# Substitutions in a minibinder against PqqD

A lysine stood out at the binding site on coenzyme PQQ synthesis protein D (PqqD), its charge sitting beside a largely hydrophobic helical surface. A 64-residue minibinder lay across this surface, mainly through its first and third helices.

Target sequence: MKMIDITDRLNFEENSCLIIKGKEIEVNSDAPSMLKVLQFMSGDAGAKEVNEAYETLFPEESREKLAKLKLSFDDLIVVIKAAVELITGEKQEKE

Starting binder: SEEEAARIIKKAYEEAIRGLRKNGKEEKAEDIEKMYKLYLETGDAARFMYRLLETALDLVEERQ

The predicted pose of the binder on its target:
């Protein structure tokens, strides 16, 4: 059995946050949240599934902040993509 | 558990492939198949999950 401890490579002591117009938007950064989002976002996902992902990834306080920004649907998708990138650790290194 | 996570990932992969092919996205389906095999070989679930979600969100965006 091969195991690695990656605790020191992760920032568990601080909430994962996006910065949008200077505001810190907390994201649910646990693996169960990501798996739940995967279940919503099958190949035939639409606006309902995007909303369910949004509600899963962002706690109520975060959703209140985002609602005040009055984002378009396309902007909301950008925000969700950023949250997924943050949670999975996929950074711009992949370009 | 890891076993439950793998089962969820596999189901999401299968549904993604079906949706991509249903919408005529054969090239994207082939790319996702390659990434799934890479996930199985490396254990890098996070990279694969990100790729799946990115692809799904791109499709939703295209339909809007």
């Amino acid at each position: 059995m091969k195991m690695i401890d990656i605790t020191d490579r992760l920032n568990f002591e601080e909430n994962s946050c996006l910065i949008i117009k200077g505001k810190e938007i907390e994201v649910n950064s646990d693996a169960p949240s990501m798996l739940k989002v995967l279940q919503f976002m099958s190949g035939d996902a639409g606006a309902k599934e995007v909303n369910e992902a949004y509600e899963t990834l962002f706690p109520e306080e975060s959703r209140e902040k985002l609602a005040k920004l009055k984002l378009s649907f396309d902007d909301l998708i950008v925000v969700i993509k950023a949250a997924v990138e943050l949670i999975t650790g996929e950074k711009q290194e992949k370009e | 558990s890891e076993e439950e996570a793998a089962r969820i990932i596999k189901k999401a992969y299968e549904e993604a492939i079906r949706g991509l092919r249903k919408n005529g996205k054969e090239e994207k389906a082939e790319d996702i198949e390659k990434m799934y095999k890479l996930y199985l070989e490396t254990g890098d679930a996070a990279r694969f999950m990100y790729r799946l979600l990115e692809t799904a969100l791109d499709l939703v965006e295209e339909r809007q």

All structures and binding changes here were computed by a prediction model, and none was measured in the lab. Each round applied substitutions to the parent, the best design up to that point.

## D58A

In helix 3, binder D58 formed a salt bridge with target K81. Predicted affinity decreased after D58A, and the parent was kept. The variant had no reliable placement on the target, perhaps because alanine could not pair with the lysine.

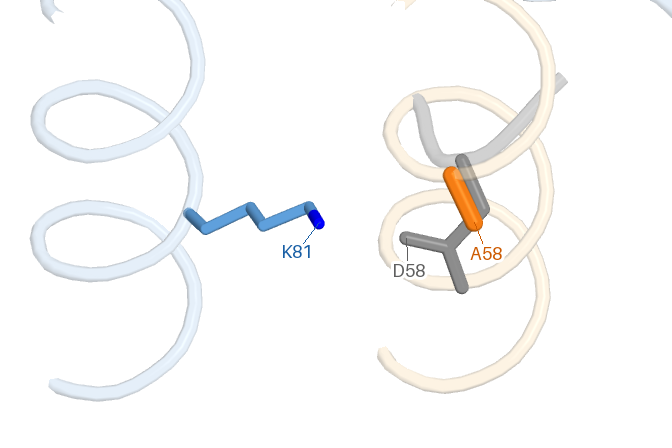
D58A (old side chain gray, new one orange) overlaid on the parent's pose near target K81 (blue). These views use one predicted model apiece and draw its polar contacts as dashes; the text follows the consensus of the predictions, so the two can differ.

## M49R

Binder M49, also in helix 3, rested against target M34 and L38. The M49R variant underperformed the parent in predicted binding and was dropped. Its position on the target was uncertain. A charged group was probably a poor match for this hydrophobic patch.

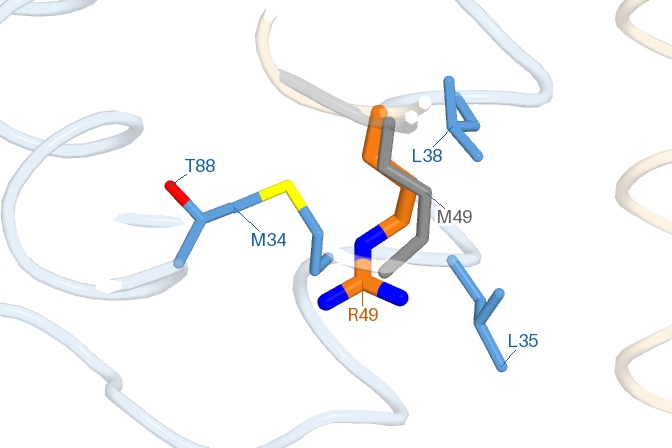
M49R overlaid on the parent's pose, with target M34, L35, L38 and T88.

## E15D

In helix 1, binder E15 lay against target S42. E15D helped modelled binding and was carried forward. The aspartate still touched S42, which now also made a backbone-to-backbone hydrogen bond with binder A16 and packed against binder L52. The shorter side chain may have let the helix settle closer.

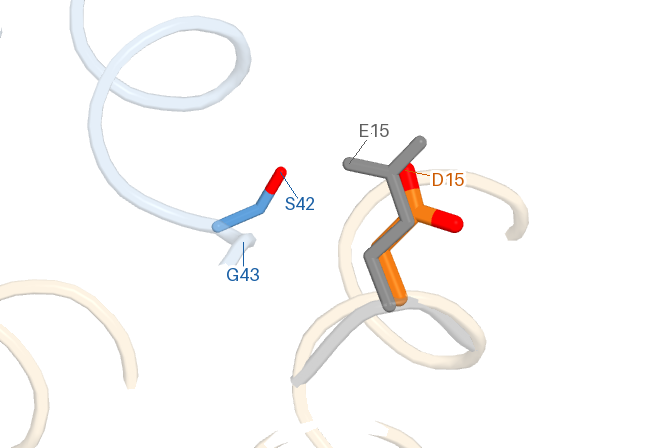
E15D with target S42 and G43.

## A12D+Y50H

Binder A12 in helix 1 touched target L38, while Y50 in helix 3 spanned target V84, E85, T88 and E90. Computed affinity fell sharply with A12D+Y50H, so the parent stayed. No convincing binding mode emerged. A charge against leucine or a smaller ring at position 50 could each have been costly, but their effects were not separated.

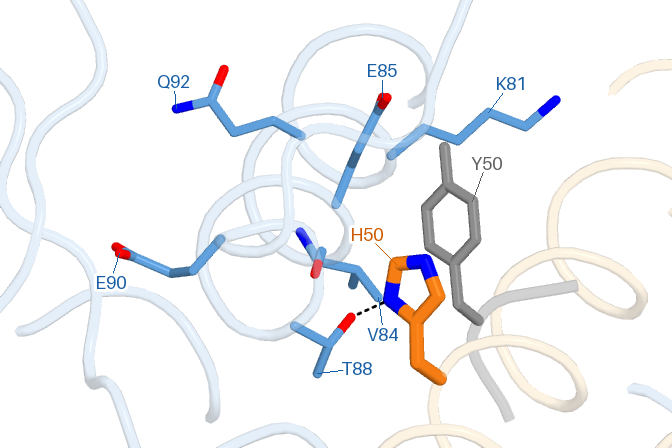
Y50H with target K81, V84, E85, T88, E90 and Q92.

## E61R

Late in helix 3, binder E61 packed against target I77 and formed a salt bridge with K81, but also sat near the like-charged D74. The E61R variant's predicted binding paralleled the parent's, and it was not adopted. Arginine kept the I77 contact while placing a positive charge near K81. Relief from D74 may have offset the lost salt bridge.

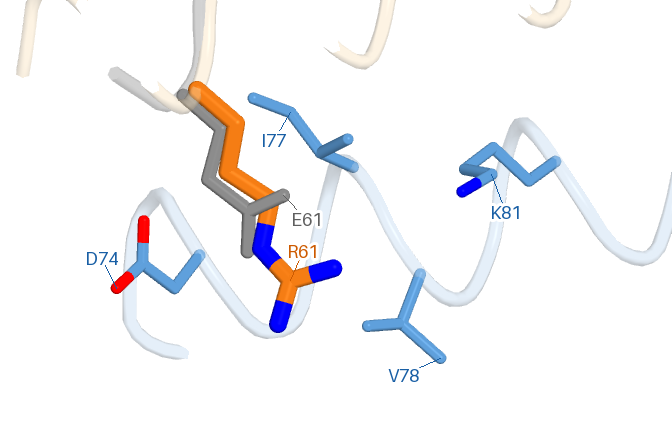
E61R with target D74, I77, V78 and K81.

## D58E

Binder D58, the salt-bridge partner of target K81, was lengthened to glutamate. D58E hindered predicted binding and was discarded. The glutamate only grazed K81. Binder L52 also lost target S42, and binder E61 no longer sat near target D74. Together with D58A, this suggested that the position needed both the charge and the reach of aspartate.

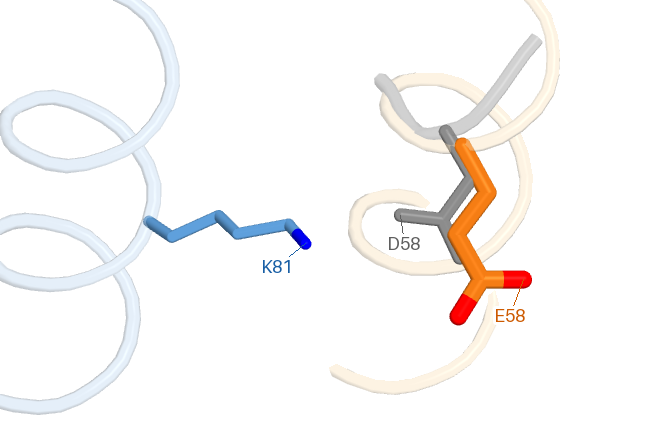
D58E with target K81.

## D44G+R47V

Binder D44, in the loop before helix 3, had no consistent target contact, whereas R47 in that helix formed salt bridges with target E90 and E93. Modelled affinity decreased steeply after D44G+R47V, and the parent was retained. The variant could not be docked with confidence. Lost charge pairing, a more flexible loop or both may have been responsible.

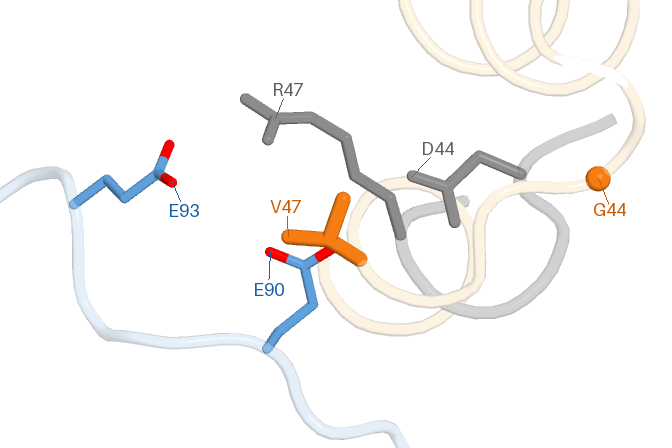
D44G+R47V overlaid on the parent's pose, with target E90 and E93.

## R63E

At the end of helix 3, binder R63 made a salt bridge with target D44 and a hydrogen bond to the backbone of target A45. The R63E variant roughly matched the parent in computed binding and was not kept. Glutamate merely brushed A45. The arginine's interactions probably contributed little, as can happen at a solvent-exposed edge.

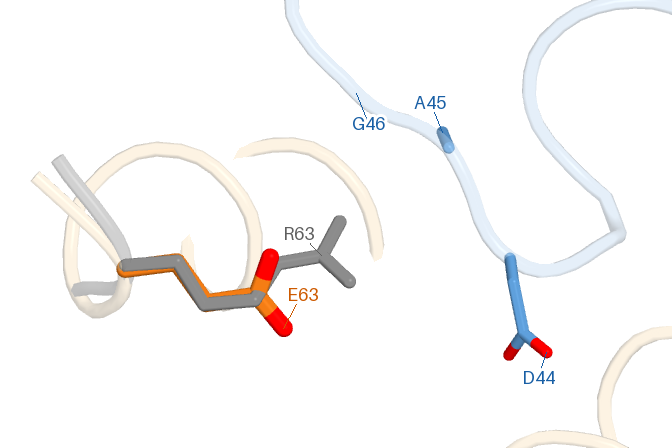
R63E with target D44, A45 and G46.

## G19N

Binder G19 in helix 1 had no lasting contact with the target. G19N improved predicted binding and gave the new parent. Asparagine hydrogen-bonded to the backbone of target G43 and packed against target G43 and D44, although binder M49 lost target M34. The amide likely helped by reaching a loop backbone that glycine had left unengaged.

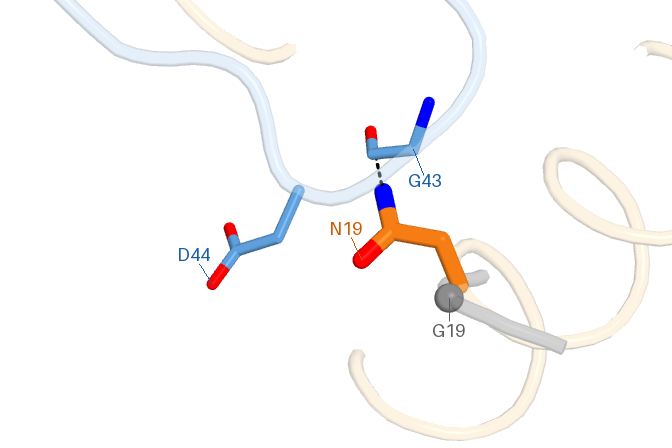
G19N with target G43 and D44.

## L53D

In the middle of helix 3, binder L53 nestled among target V37, L38, M41 and V84. Predicted affinity dropped greatly following L53D, leaving the parent in place. The model found no dependable pose. Burying a carboxylate among nonpolar side chains would strip it of water without offering a partner, which probably explained the loss.

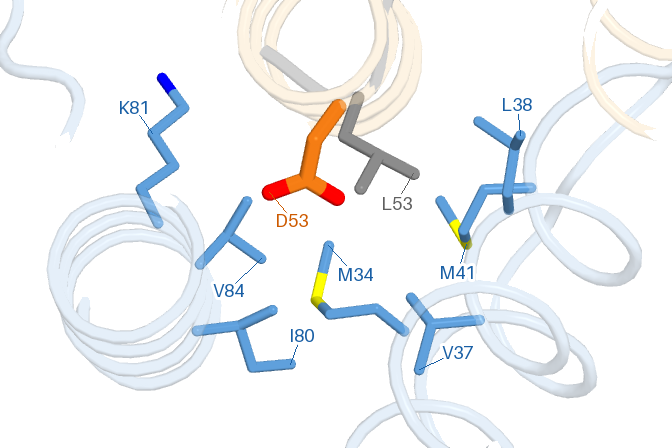
L53D overlaid on the parent's pose, with target residues including V37, L38, M41 and V84.

## Y50A+L53F

Binder Y50 covered target V84, E85, T88, E90 and K91, and binder L53 sat against target V37, L38, M41 and V84. The Y50A+L53F variant underperformed the parent by a wide margin in modelled binding and was dropped.

Alanine retained only target T88, while phenylalanine exchanged target M41 for M34. Binder M49 regained target M34, and binder L52 lost target S42. Removing the tyrosine's broad surface was a plausible cause, but so was crowding by the phenylalanine.

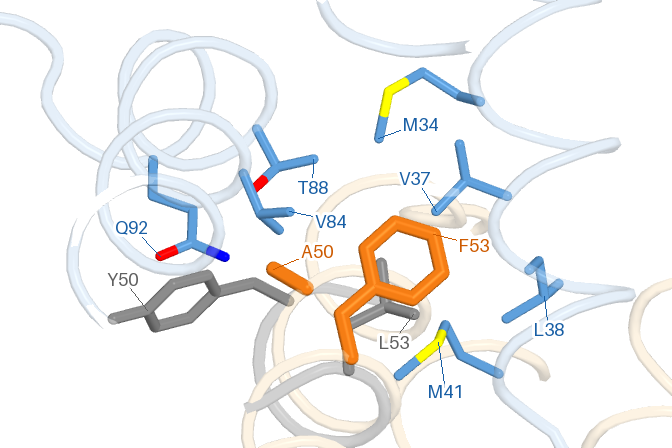
Y50A+L53F with target M34, V37, L38, M41, V84, T88 and Q92.

## A46N+L53I

Binder A46, early in helix 3, touched target T88, and binder L53 still met target V37, L38, M41 and V84. A46N+L53I helped computed binding, and both substitutions were carried forward.

Asparagine stayed on T88, and isoleucine kept its predecessor's partners except M41. The contacts did not explain the gain, and neither substitution could be credited alone. Isoleucine did preserve the size and nonpolar character of leucine, unlike aspartate, and avoided the bulk of phenylalanine.

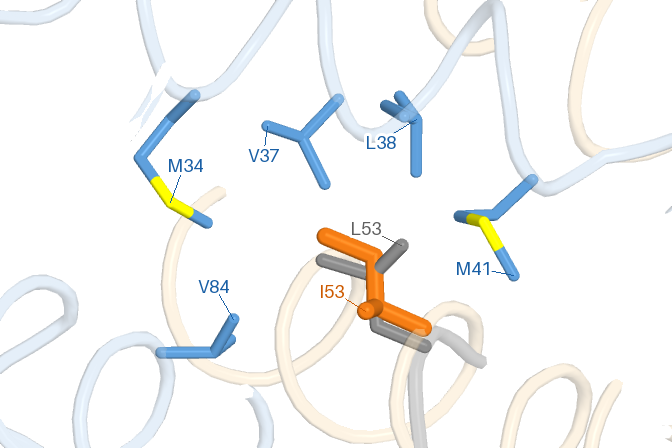
L53I with target M34, V37, L38, M41 and V84.

## L57I

Binder L57 in helix 3 fitted among target M41, I77, I80 and K81. Predicted affinity decreased greatly with L57I, and the parent was kept. The variant's placement was unreliable. Isoleucine matches leucine in size but branches closer to the backbone, so this pocket was probably sensitive to shape.

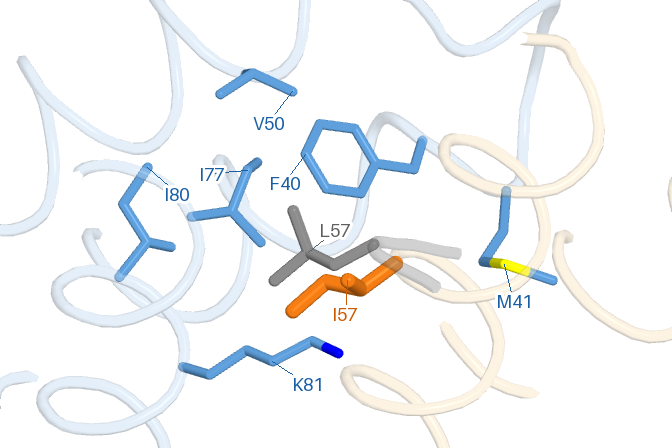
L57I with target F40, M41, V50, I77, I80 and K81.

## L57Y

The same binder leucine, enclosed by target M41, I77, I80 and K81, was changed to tyrosine. The L57Y variant fell far short of the parent in predicted binding and was set aside. Again no trustworthy pose emerged. A large ring tipped with a hydroxyl may have been too bulky and polar for the pocket.

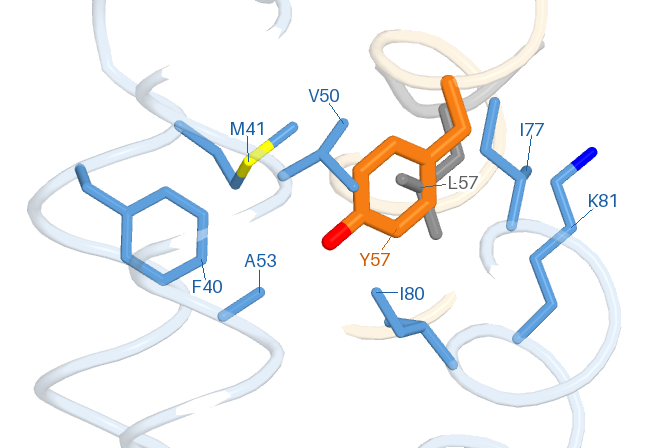
L57Y with target residues including M41, V50, I77, I80 and K81.

## A5E+E54M

Binder A5 in helix 1 packed against target L35, and binder E54 in helix 3 only skimmed target K81. A5E+E54M greatly helped modelled binding, and the pair entered the parent.

The new glutamate made little contact with L35, whereas methionine lay against target K81 and Q92. Its flexible, nonpolar chain may have suited the hydrocarbon portions of those residues, although neither substitution was tested alone.

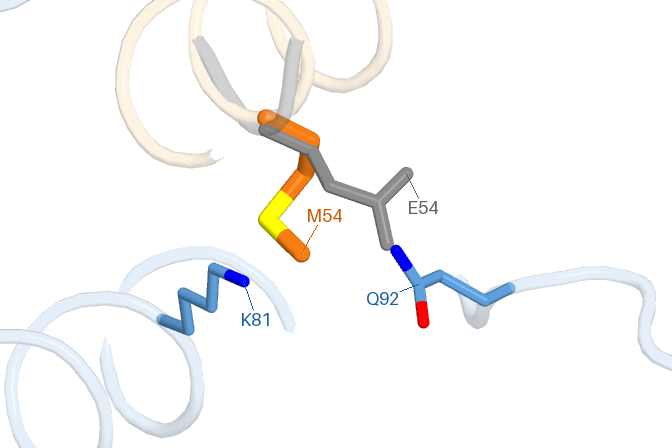
E54M with target K81 and Q92.

## K34R

Binder K34 in helix 2 had no regular contact with the target. Predicted affinity was essentially maintained after K34R, and the parent was unchanged. Arginine also stayed clear of the target, as might be expected for a charge-preserving substitution away from the interface.

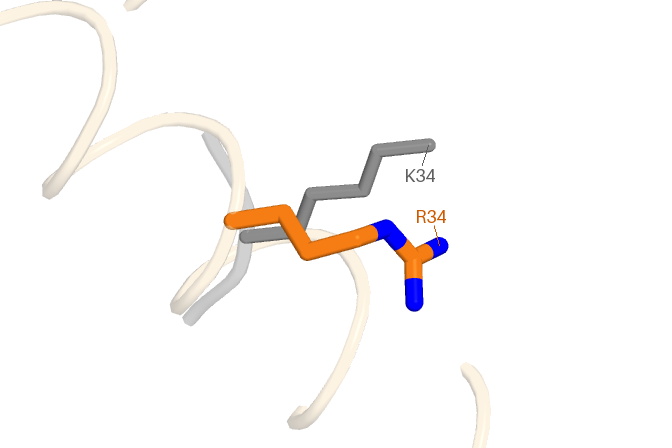
K34R, with no target residue close enough to be drawn.

## I8F+L57F

Binder I8 in helix 1 touched target L35 and Q39, while binder L57 occupied the pocket of target M41, I77, I80 and K81. The I8F+L57F variant underperformed the parent in computed binding and was not adopted.

Binder F8 kept L35 but lost Q39. Binder F57 kept the leucine's partners and added target V50, while binder V60 lost target I77. Either ring could have disturbed the packing, so the decline could not be assigned to one.

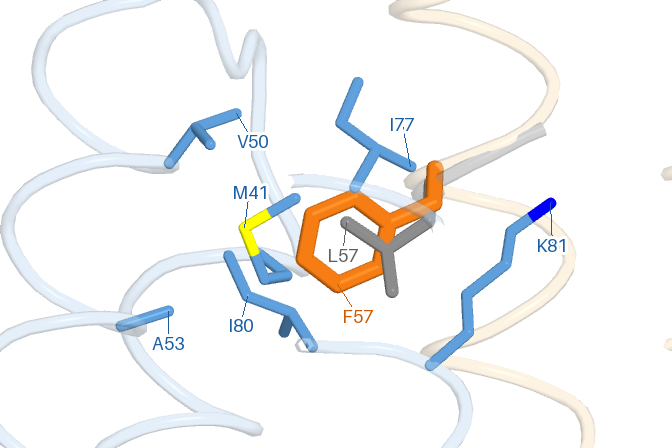
L57F with target M41, V50, A53, I77, I80 and K81.

## The resulting design

The best design carried A5E+E15D+G19N+A46N+L53I+E54M. Its interface was modelled with confidence, and its predicted binding far exceeded that of the starting binder.

Final binder: SEEEEARIIKKAYEDAIRNLRKNGKEEKAEDIEKMYKLYLETGDANRFMYRLIMTALDLVEERQ

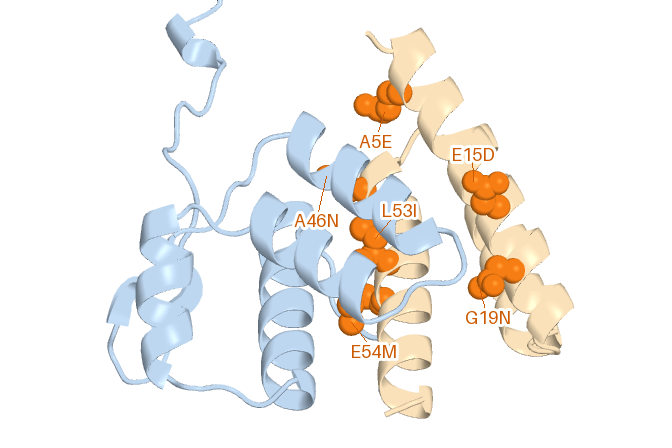
The final complex, with the target pale blue, the binder pale orange and side chains that differ from the start as orange spheres.

## What this target wants from a binder

The predictions favored an interface carried by nonpolar side chains on binder helix 3. These were methionine at 49 against target M34, L35 and L38, isoleucine or leucine at 53 against target V37, L38 and V84, and leucine at 57 among target M41, I77, I80 and K81. Binder Y50 added a broad surface around target T88, and both paired substitutions that removed it fared badly.

At target K81, the predictions favored aspartate at binder position 58 for the salt bridge. Methionine at 54 packed alongside it, with the caveat that it arrived with A5E. Along the target's S42 to D44 stretch, short polar residues were preferred: aspartate at binder position 15 and asparagine at 19. Binder positions 61 and 63 tolerated charge reversal.

The predictions argued against arginine at binder position 49, aspartate at 53, isoleucine or tyrosine at 57, and alanine or glutamate at 58. More tentatively, since these came only in pairs, they disfavored phenylalanine at 8, 53 or 57, aspartate at 12, and the loss of binder D44 and R47.